Scientist: The binder covers a patch on a STAS/SEC14 domain-containing protein from Flammeovirga, where a leucine-rich helix lies near a strand and a second helix. The target sequence is: MYSQKLSEGSCYSILWDNQLEILKVIFQLDSQIIKNDFKKNFVSQIETIASKKPKKVIIDNNQQQHEIIQDLQWWMNVQYAEVFHNAKTQKLAWIVSNDFLQKYLLYNMITPEQLEGLLKTHYFSKEFDAIEWLKL

The starting minibinder is: MTKAQEVHVEILRVQQTFRSRNKDDVLEQIDELREEAQEVLDELRAIENPTDDEAEDEILTRFNFDLLDTLEEMVKAQ

A model of the two together, with the target as the first chain:
Amino acid sequence: MYSQKLSEGSCYSILWDNQLEILKVIFQLDSQIIKNDFKKNFVSQIETIASKKPKKVIIDNNQQQHEIIQDLQWWMNVQYAEVFHNAKTQKLAWIVSNDFLQKYLLYNMITPEQLEGLLKTHYFSKEFDAIEWLKL
Amino acid sequence: MTKAQEVHVEILRVQQTFRSRNKDDVLEQIDELREEAQEVLDELRAIENPTDDEAEDEILTRFNFDLLDTLEEMVKAQ
């Protein structure tokens, strides 16, 4: 797998696969992060996505439903919806953990249905399966 | 709705109702849904040249298995 690091913050990394043209976001949260620092890092992530305008995106959310992410989930979804719409992104794959699946079942949450008409979104427990879907 | 989507909806319905139901009955229903998901997966995999929609239904069916495993854990833990 060929990956290029486009940007890195204290709580995320963004990688680019030039051959497949897939942008991958990886969250890396520690227990000491506070909301304002997270928001600043997230805005930087959004700016990188806006500049790259990827058609295919993986969000690797193995950090699960960390308390900060749960508190900010709606705000993050609004930011993602705007940036992916403007980039004309076509496919979004979420890599999720078992903890995330429990939250999915409890809250019936995660991807606003309003994105499905403009952006195809699926959830995967394994990155390999996500990449195979993105190639379709 | 496709068969994969029907299984998905039923999984969510079980999640919404299981706490007021007999535990063994819910676990049996989860097993039945797992069998149904397997039938759907087998049908989708038998297609020699699947359409994009059929390929996406296979992806949803695999996700349904993950949800069923997680739902079973939640039911057993109550």

How do they meet?

Colleague: Mostly through the binder's third helix, with help from its first. Residues numbered up to 78 here are the binder's, and higher ones are the target's. All the structures and binding effects are computed predictions, not measurements.

Scientist: What verdict would you give Glu56Val with Glu73His?

Colleague: Unfavourable; predicted binding goes down. In the third helix, Glu56 forms a salt bridge with target Lys120, and Glu73 hydrogen-bonds to Asn98. Valine cannot pair with a charge, which may matter, but the variant's placement is uncertain.

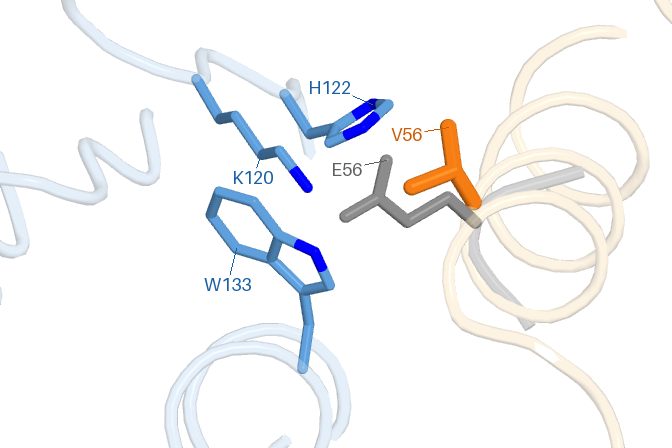
Glu56Val overlaid on the earlier pose near Lys120, His122 and Trp133, with the old side chain gray, the new one orange and target residues blue. In every panel, a dashed line is a polar contact in that particular model; some don't hold up in repeat predictions, and the text doesn't count them.

Scientist: Do Phe63Leu, Asp66Glu and Leu71Lys improve binding, or are they a liability?

Colleague: A predicted liability. Phe63 rests against target Leu101, Tyr104 and Tyr123, Asp66 hydrogen-bonds to Ser125, and Leu71 grazes Leu105. A charge beside that leucine may be unwelcome, though no reliable pose emerges.

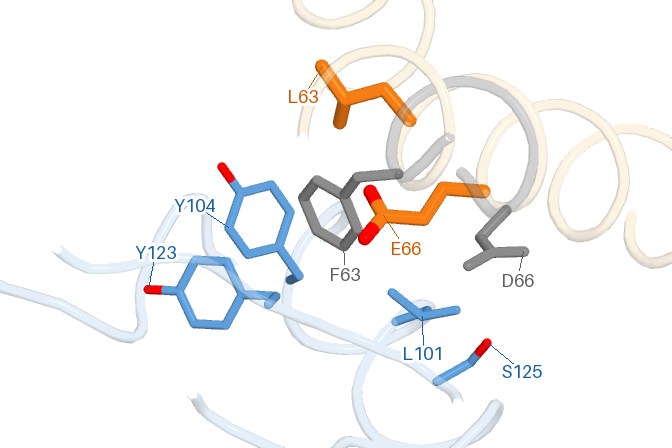
Phe63Leu and Asp66Glu overlaid on the earlier pose, with Leu101, Tyr104, Tyr123 and Ser125.

Scientist: If Leu12Met, Glu56Ile and Glu73Gly were the only differences, would binding remain the same?

Colleague: No, it is expected to decrease. Leu12, in the first helix, only brushes the target. The other substitutions remove the partners of Lys120 and Asn98, and glycine tends to weaken helices. The new contacts are unresolved.

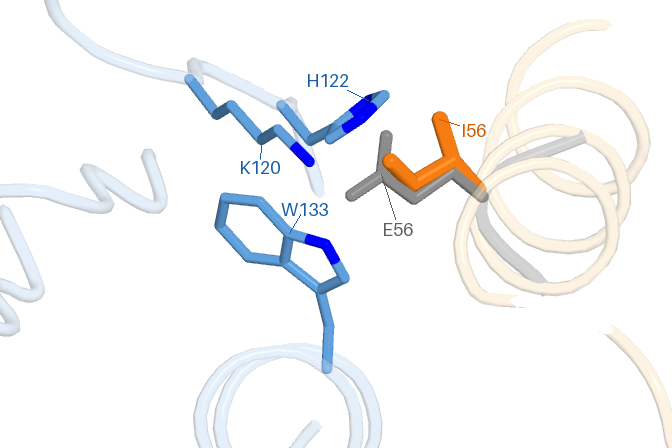
Glu56Ile overlaid on the earlier pose, with Lys120, His122 and Trp133.

Scientist: What is the verdict on Ile59Lys, Phe63Asn and Leu67Val?

Colleague: Neutral; predicted binding is about flat. Ile59 lies against target His122, Phe124 and Trp133, and Leu67 against Tyr104 and Leu105. The contacts don't explain why changing both, along with Phe63, costs so little. The pose is doubtful, so this is weak evidence of tolerance.

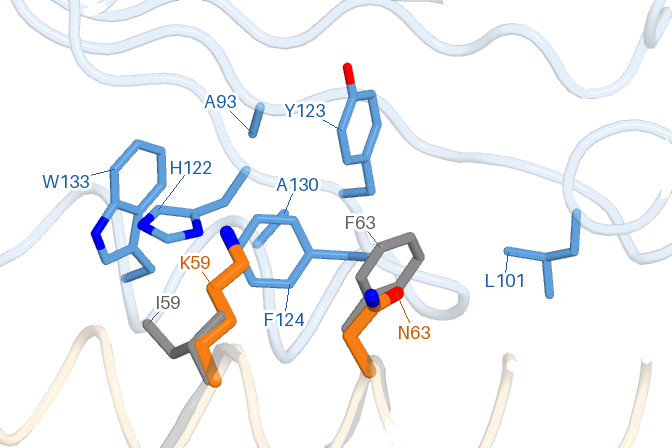
Ile59Lys and Phe63Asn overlaid on the earlier pose, with Leu101, His122, Tyr123, Phe124 and Trp133.

Scientist: Do Arg19Met and Leu71Phe help or hurt?

Colleague: They greatly improve predicted binding, and this becomes the working design. Arg19 skims target Leu106, whereas Met19 has no lasting contact; Phe71 grazes Leu105 as leucine does. Elsewhere, Leu12 settles against Tyr104, and Asp52 and Ala55 against Leu136, while Ile59 leaves His122 and Phe63 leaves Tyr104. The binder may seat better, but neither substitution can be credited alone.

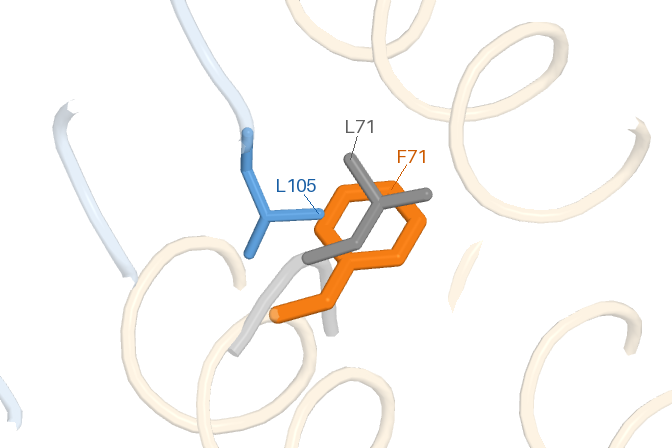
Leu71Phe beside target Leu105.

Scientist: Would binding stay the same with Gln16Leu, Glu56Leu and Leu67Asn?

Colleague: No, it is predicted to fall sharply, with no dependable pose. Gln16 hydrogen-bonds to target Asn108, and Glu56 now bonds to His122 and Trp133 as well as Lys120. Leucines cannot do that, and Asn67 puts a polar group where leucine covers Tyr104 and Leu105.

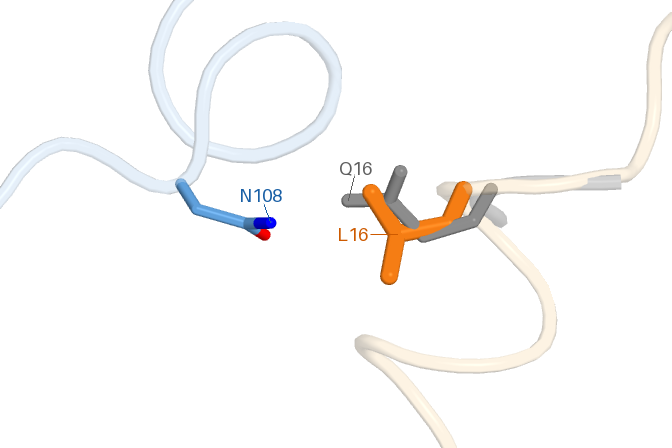
Gln16Leu overlaid on the earlier pose beside Asn108.

Scientist: How would you judge Leu12Asp with Glu56Asp?

Colleague: Very unfavourable; modelled binding drops steeply. Asp12 brings a charge to a nonpolar contact with target Tyr104. Asp56 keeps its charge but may be too short to reach Lys120 and Trp133. Both are inferences, since the binder's position is unsettled.

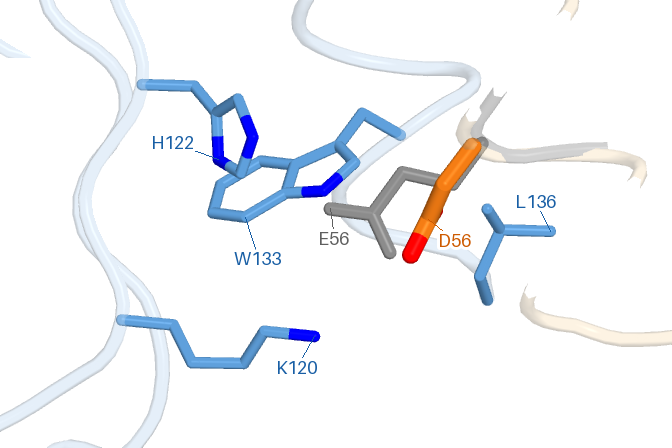
Glu56Asp overlaid on the earlier pose, with Lys120, His122, Trp133 and Leu136.

Scientist: Are Gln15Met and Thr70Tyr an improvement or a liability?

Colleague: A liability, by prediction. Gln15 lies against target Leu105 and Leu106, while Met15 only brushes Leu105. Tyr70 trades threonine's Asn98 hydrogen bond for one to the Gln102 backbone and loses Leu105. His8 also releases Tyr104, and Phe63 releases Leu101, suggesting a looser hold on the target helix.

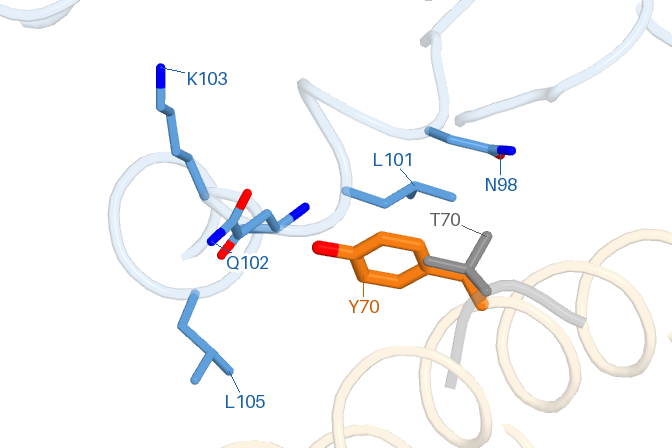
Thr70Tyr with target Asn98, Leu101, Gln102 and Leu105.

Scientist: With Glu56Ile, Ile59His and Arg62Tyr, would binding hold steady?

Colleague: No, a large decrease is expected. Arg62 forms salt bridges with target Asp129 and Glu132, so this removes charge pairs at both 56 and 62. It also makes position 59 more polar beside Phe124 and Trp133. No convincing arrangement emerges.

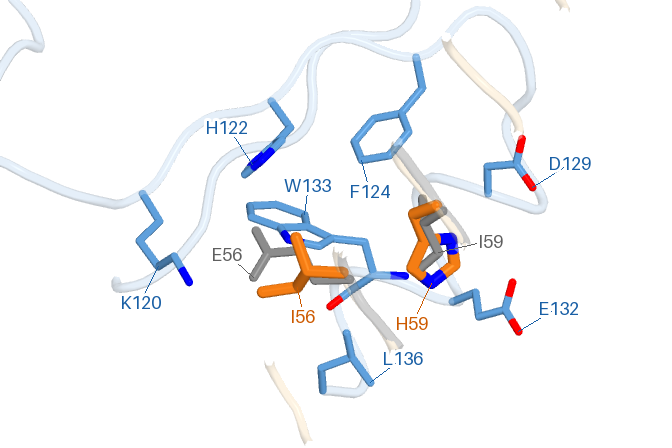
Ile59His and Glu56Ile overlaid on the earlier pose, with Lys120, His122, Phe124, Glu132 and Trp133.

Scientist: Your verdict on Glu56Leu with Arg62Leu?

Colleague: Strongly unfavourable; predicted binding goes down, and the pose is uncertain. The same salt bridges are removed with Ile59 intact, suggesting that greasy side chains are poor partners for this charged part of the target.

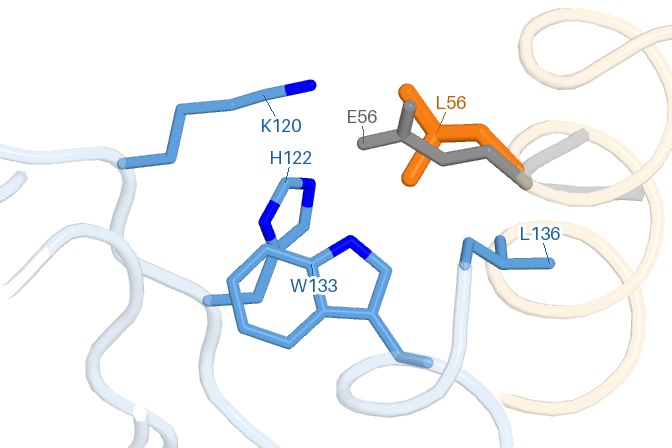
Glu56Leu overlaid on the earlier pose, with Lys120, His122, Trp133 and Leu136.

Scientist: Do Gln16Lys, Leu60Glu and Glu73Gln improve binding or hinder it?

Colleague: They improve predicted binding and join the working design. Leu60 has no regular partner, whereas Glu60 hydrogen-bonds to target His122, which Phe63 now touches too. Gln73 keeps the Asn98 bond, and Lys16 gives up the Asn108 bond. The added hold on His122 is a plausible cause, though it is not isolated.

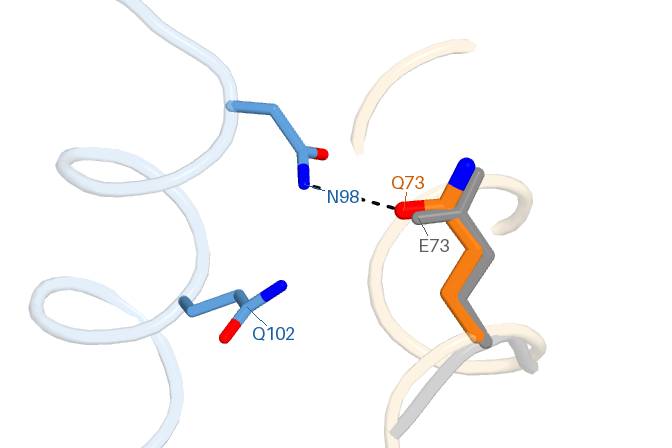
Glu73Gln with target Asn98 and Gln102.

Scientist: Would Glu56Ala, Phe63Tyr and Met74Leu leave binding unchanged?

Colleague: No, it is computed to fall substantially. Alanine cannot keep Glu56's bond to target Trp133. Tyrosine adds a hydroxyl among Leu101, His122, Tyr123 and Phe124, and branched leucine may fit Gln102, Leu105 and Leu106 less well than flexible methionine. The pose is too uncertain to say which matters.

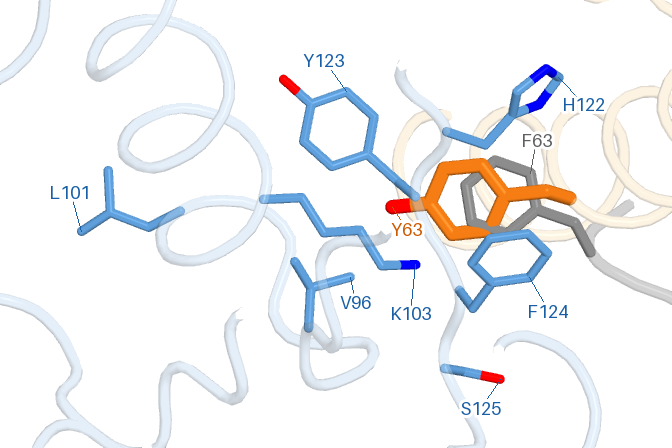
Phe63Tyr with target Leu101, His122, Tyr123 and Phe124.

Scientist: How do you rate Asp52Val, Phe71Tyr and Met74Tyr?

Colleague: Neutral; predicted binding hardly moves. Val52 brushes target Leu136 as aspartate does. Tyr71 leans more firmly on Leu105 and Gln15 gains Leu106, but positions 70 and 74 lose Leu105. These shifts may cancel.

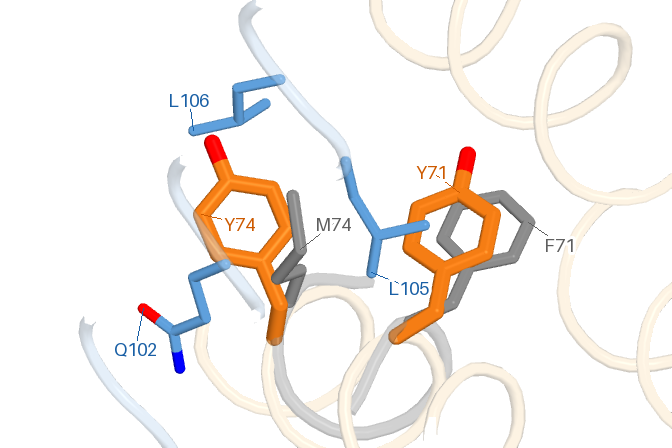
Met74Tyr and Phe71Tyr with target Gln102, Leu105 and Leu106.

Scientist: Are Arg62Asp and Leu67Ile a gain or a liability?

Colleague: A serious predicted liability, and the binder sits differently. Position 62 loses its salt bridge with target Asp129, which aspartate would probably repel. Ile67 meets Tyr107 instead of Tyr104 and Leu105, possibly as a consequence of the move.

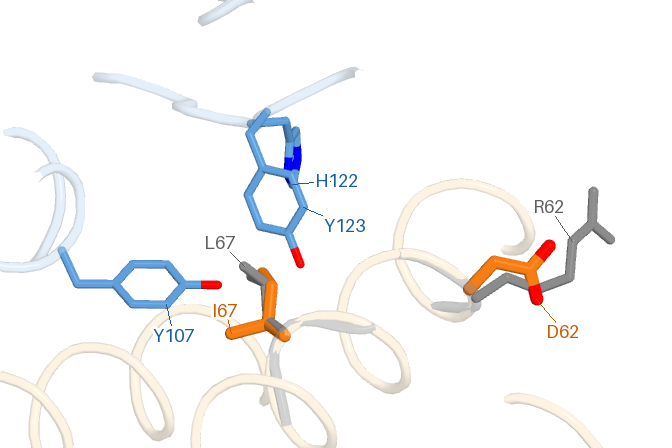
Leu67Ile and Arg62Asp with Tyr107, His122 and Tyr123, the old binder overlaid on the new pose.

Scientist: If only Lys16His, Glu60Asp and Phe71Lys differed, would binding be the same?

Colleague: No, it is expected to be much weaker, with no trustworthy placement. Lys16 only skims target Asn108, but shorter Asp60 may struggle to bond to His122, and Lys71 again puts a charge beside Leu105.

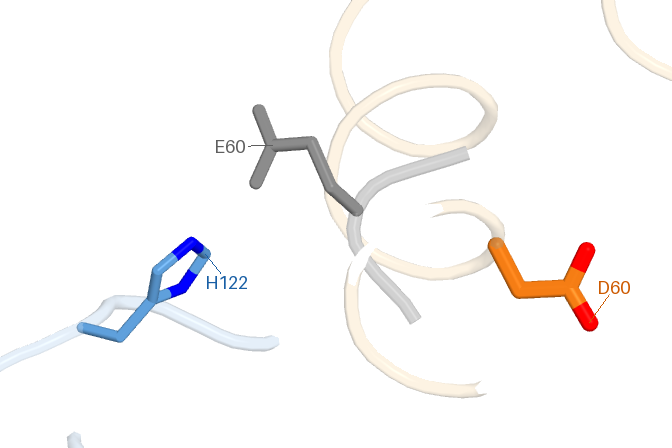
Glu60Asp overlaid on the earlier pose beside His122.

Scientist: What verdict does Thr17Ser get?

Colleague: Neutral; modelled binding is flat. Neither side chain at this first-helix position keeps in contact with the target, so the lost methyl group probably matters little.

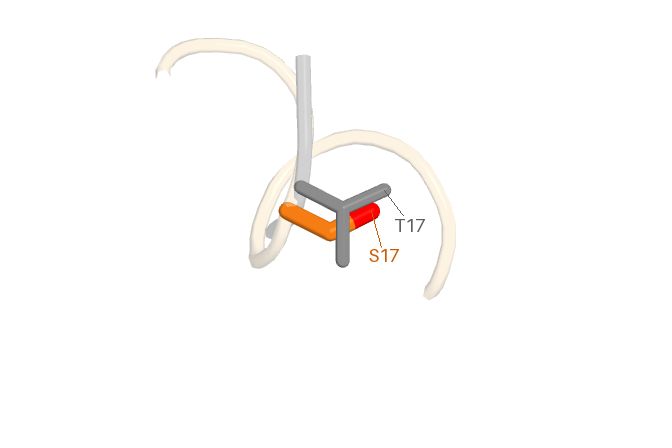
Thr17Ser, with no target residue close enough to draw.

Scientist: Do Ile11Glu and Ile59Val help binding or harm it?

Colleague: They harm predicted binding considerably. Glu11 puts a charge where isoleucine grazes target Leu105, and Val59 offers less surface to Phe124, Glu132 and Trp133. The new contacts are unclear, and the earlier neutral variant containing Lys59 cautions against blaming position 59 alone.

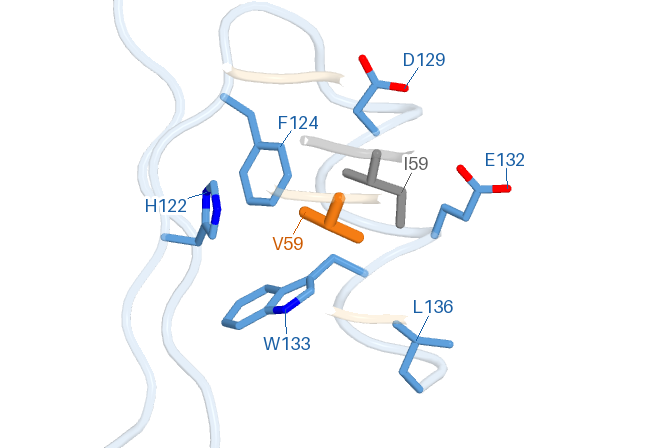
Ile59Val with target Phe124, Glu132 and Trp133.

Scientist: Would binding remain the same with His8Leu, Glu60Ser and Thr70Tyr?

Colleague: Yes, it is predicted to stay about the same. Leu8 loses the hydrogen bond to target Tyr104, and Ser60 touches His122 without bonding. Tyr70 leaves Leu105 but bonds to Gln102 and the Asn98 backbone. Glu56 swaps its Trp133 bond for a salt bridge with Lys91, and Asp53 pairs with Lys120, so gains may offset losses.

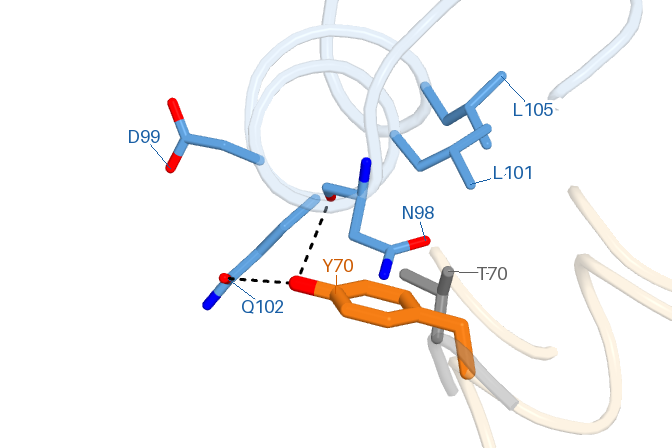
Thr70Tyr with target Asn98, Leu101, Gln102 and Leu105.

Scientist: What is your verdict on Gln15Ala?

Colleague: Favourable; predicted binding goes up, and the working design keeps it. Alanine loses glutamine's hydrogen bond to the backbone of target Leu105 but still touches that residue, as Leu12 now does. A small, helix-favouring side chain may let the first helix nestle closer.

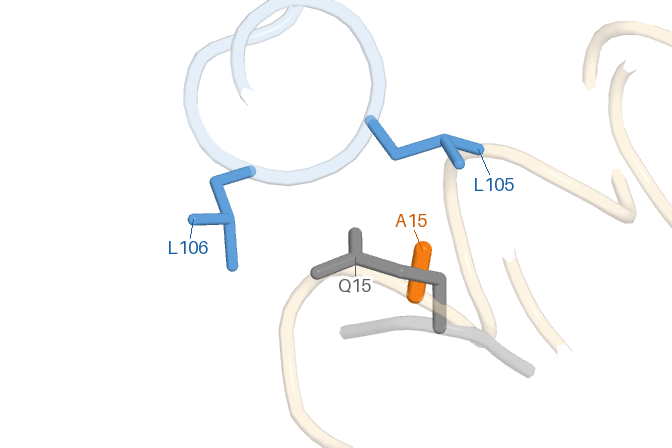
Gln15Ala with target Leu105 and Leu106.

Scientist: Which design is best overall?

Colleague: The one carrying Gln15Ala, Gln16Lys, Arg19Met, Leu60Glu, Leu71Phe and Glu73Gln. It has a confidently modelled interface and is predicted to bind far better than the start. Its sequence is: MTKAQEVHVEILRVAKTFMSRNKDDVLEQIDELREEAQEVLDELRAIENPTDDEAEDEIETRFNFDLLDTFEQMVKAQ

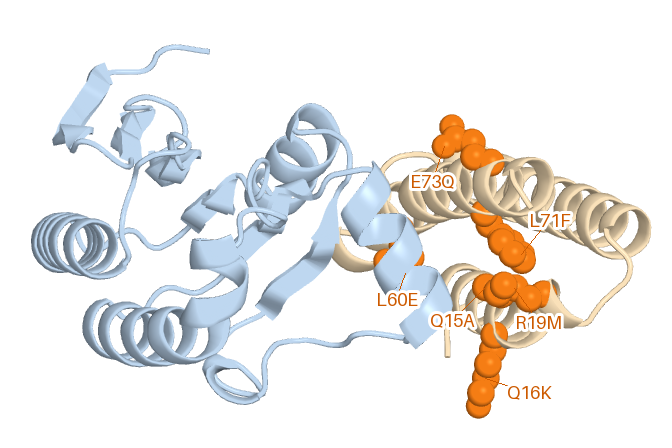
The final complex, with the target pale blue, the binder pale orange and side chains that differ from the start as orange spheres.

Scientist: So what does this target want from a binder?

Colleague: The predictions favour nonpolar cover for its Leu101, Tyr104, Leu105 and Leu106, supplied by binder Leu12, Phe63, Leu67 and Met74, with a small residue at 15 and an aromatic at 71. Ile59 and Phe63 cover the patch around Phe124 and Trp133.

Around these they favour matched polar partners: Glu56 for target Lys120 and Trp133, Glu60 for His122, Arg62 for Asp129, Asp66 for Ser125 and Lys126, His8 for Tyr104 and Thr70 for Asn98, although 8, 60 and 70 can change together at little cost.

They argue against replacing Glu56 or Arg62, or putting charges at 11, 12 or 71 beside the leucine-rich helix. Those warnings come from combined substitutions, often with uncertain poses, so they are firmer as patterns than as rules for single residues.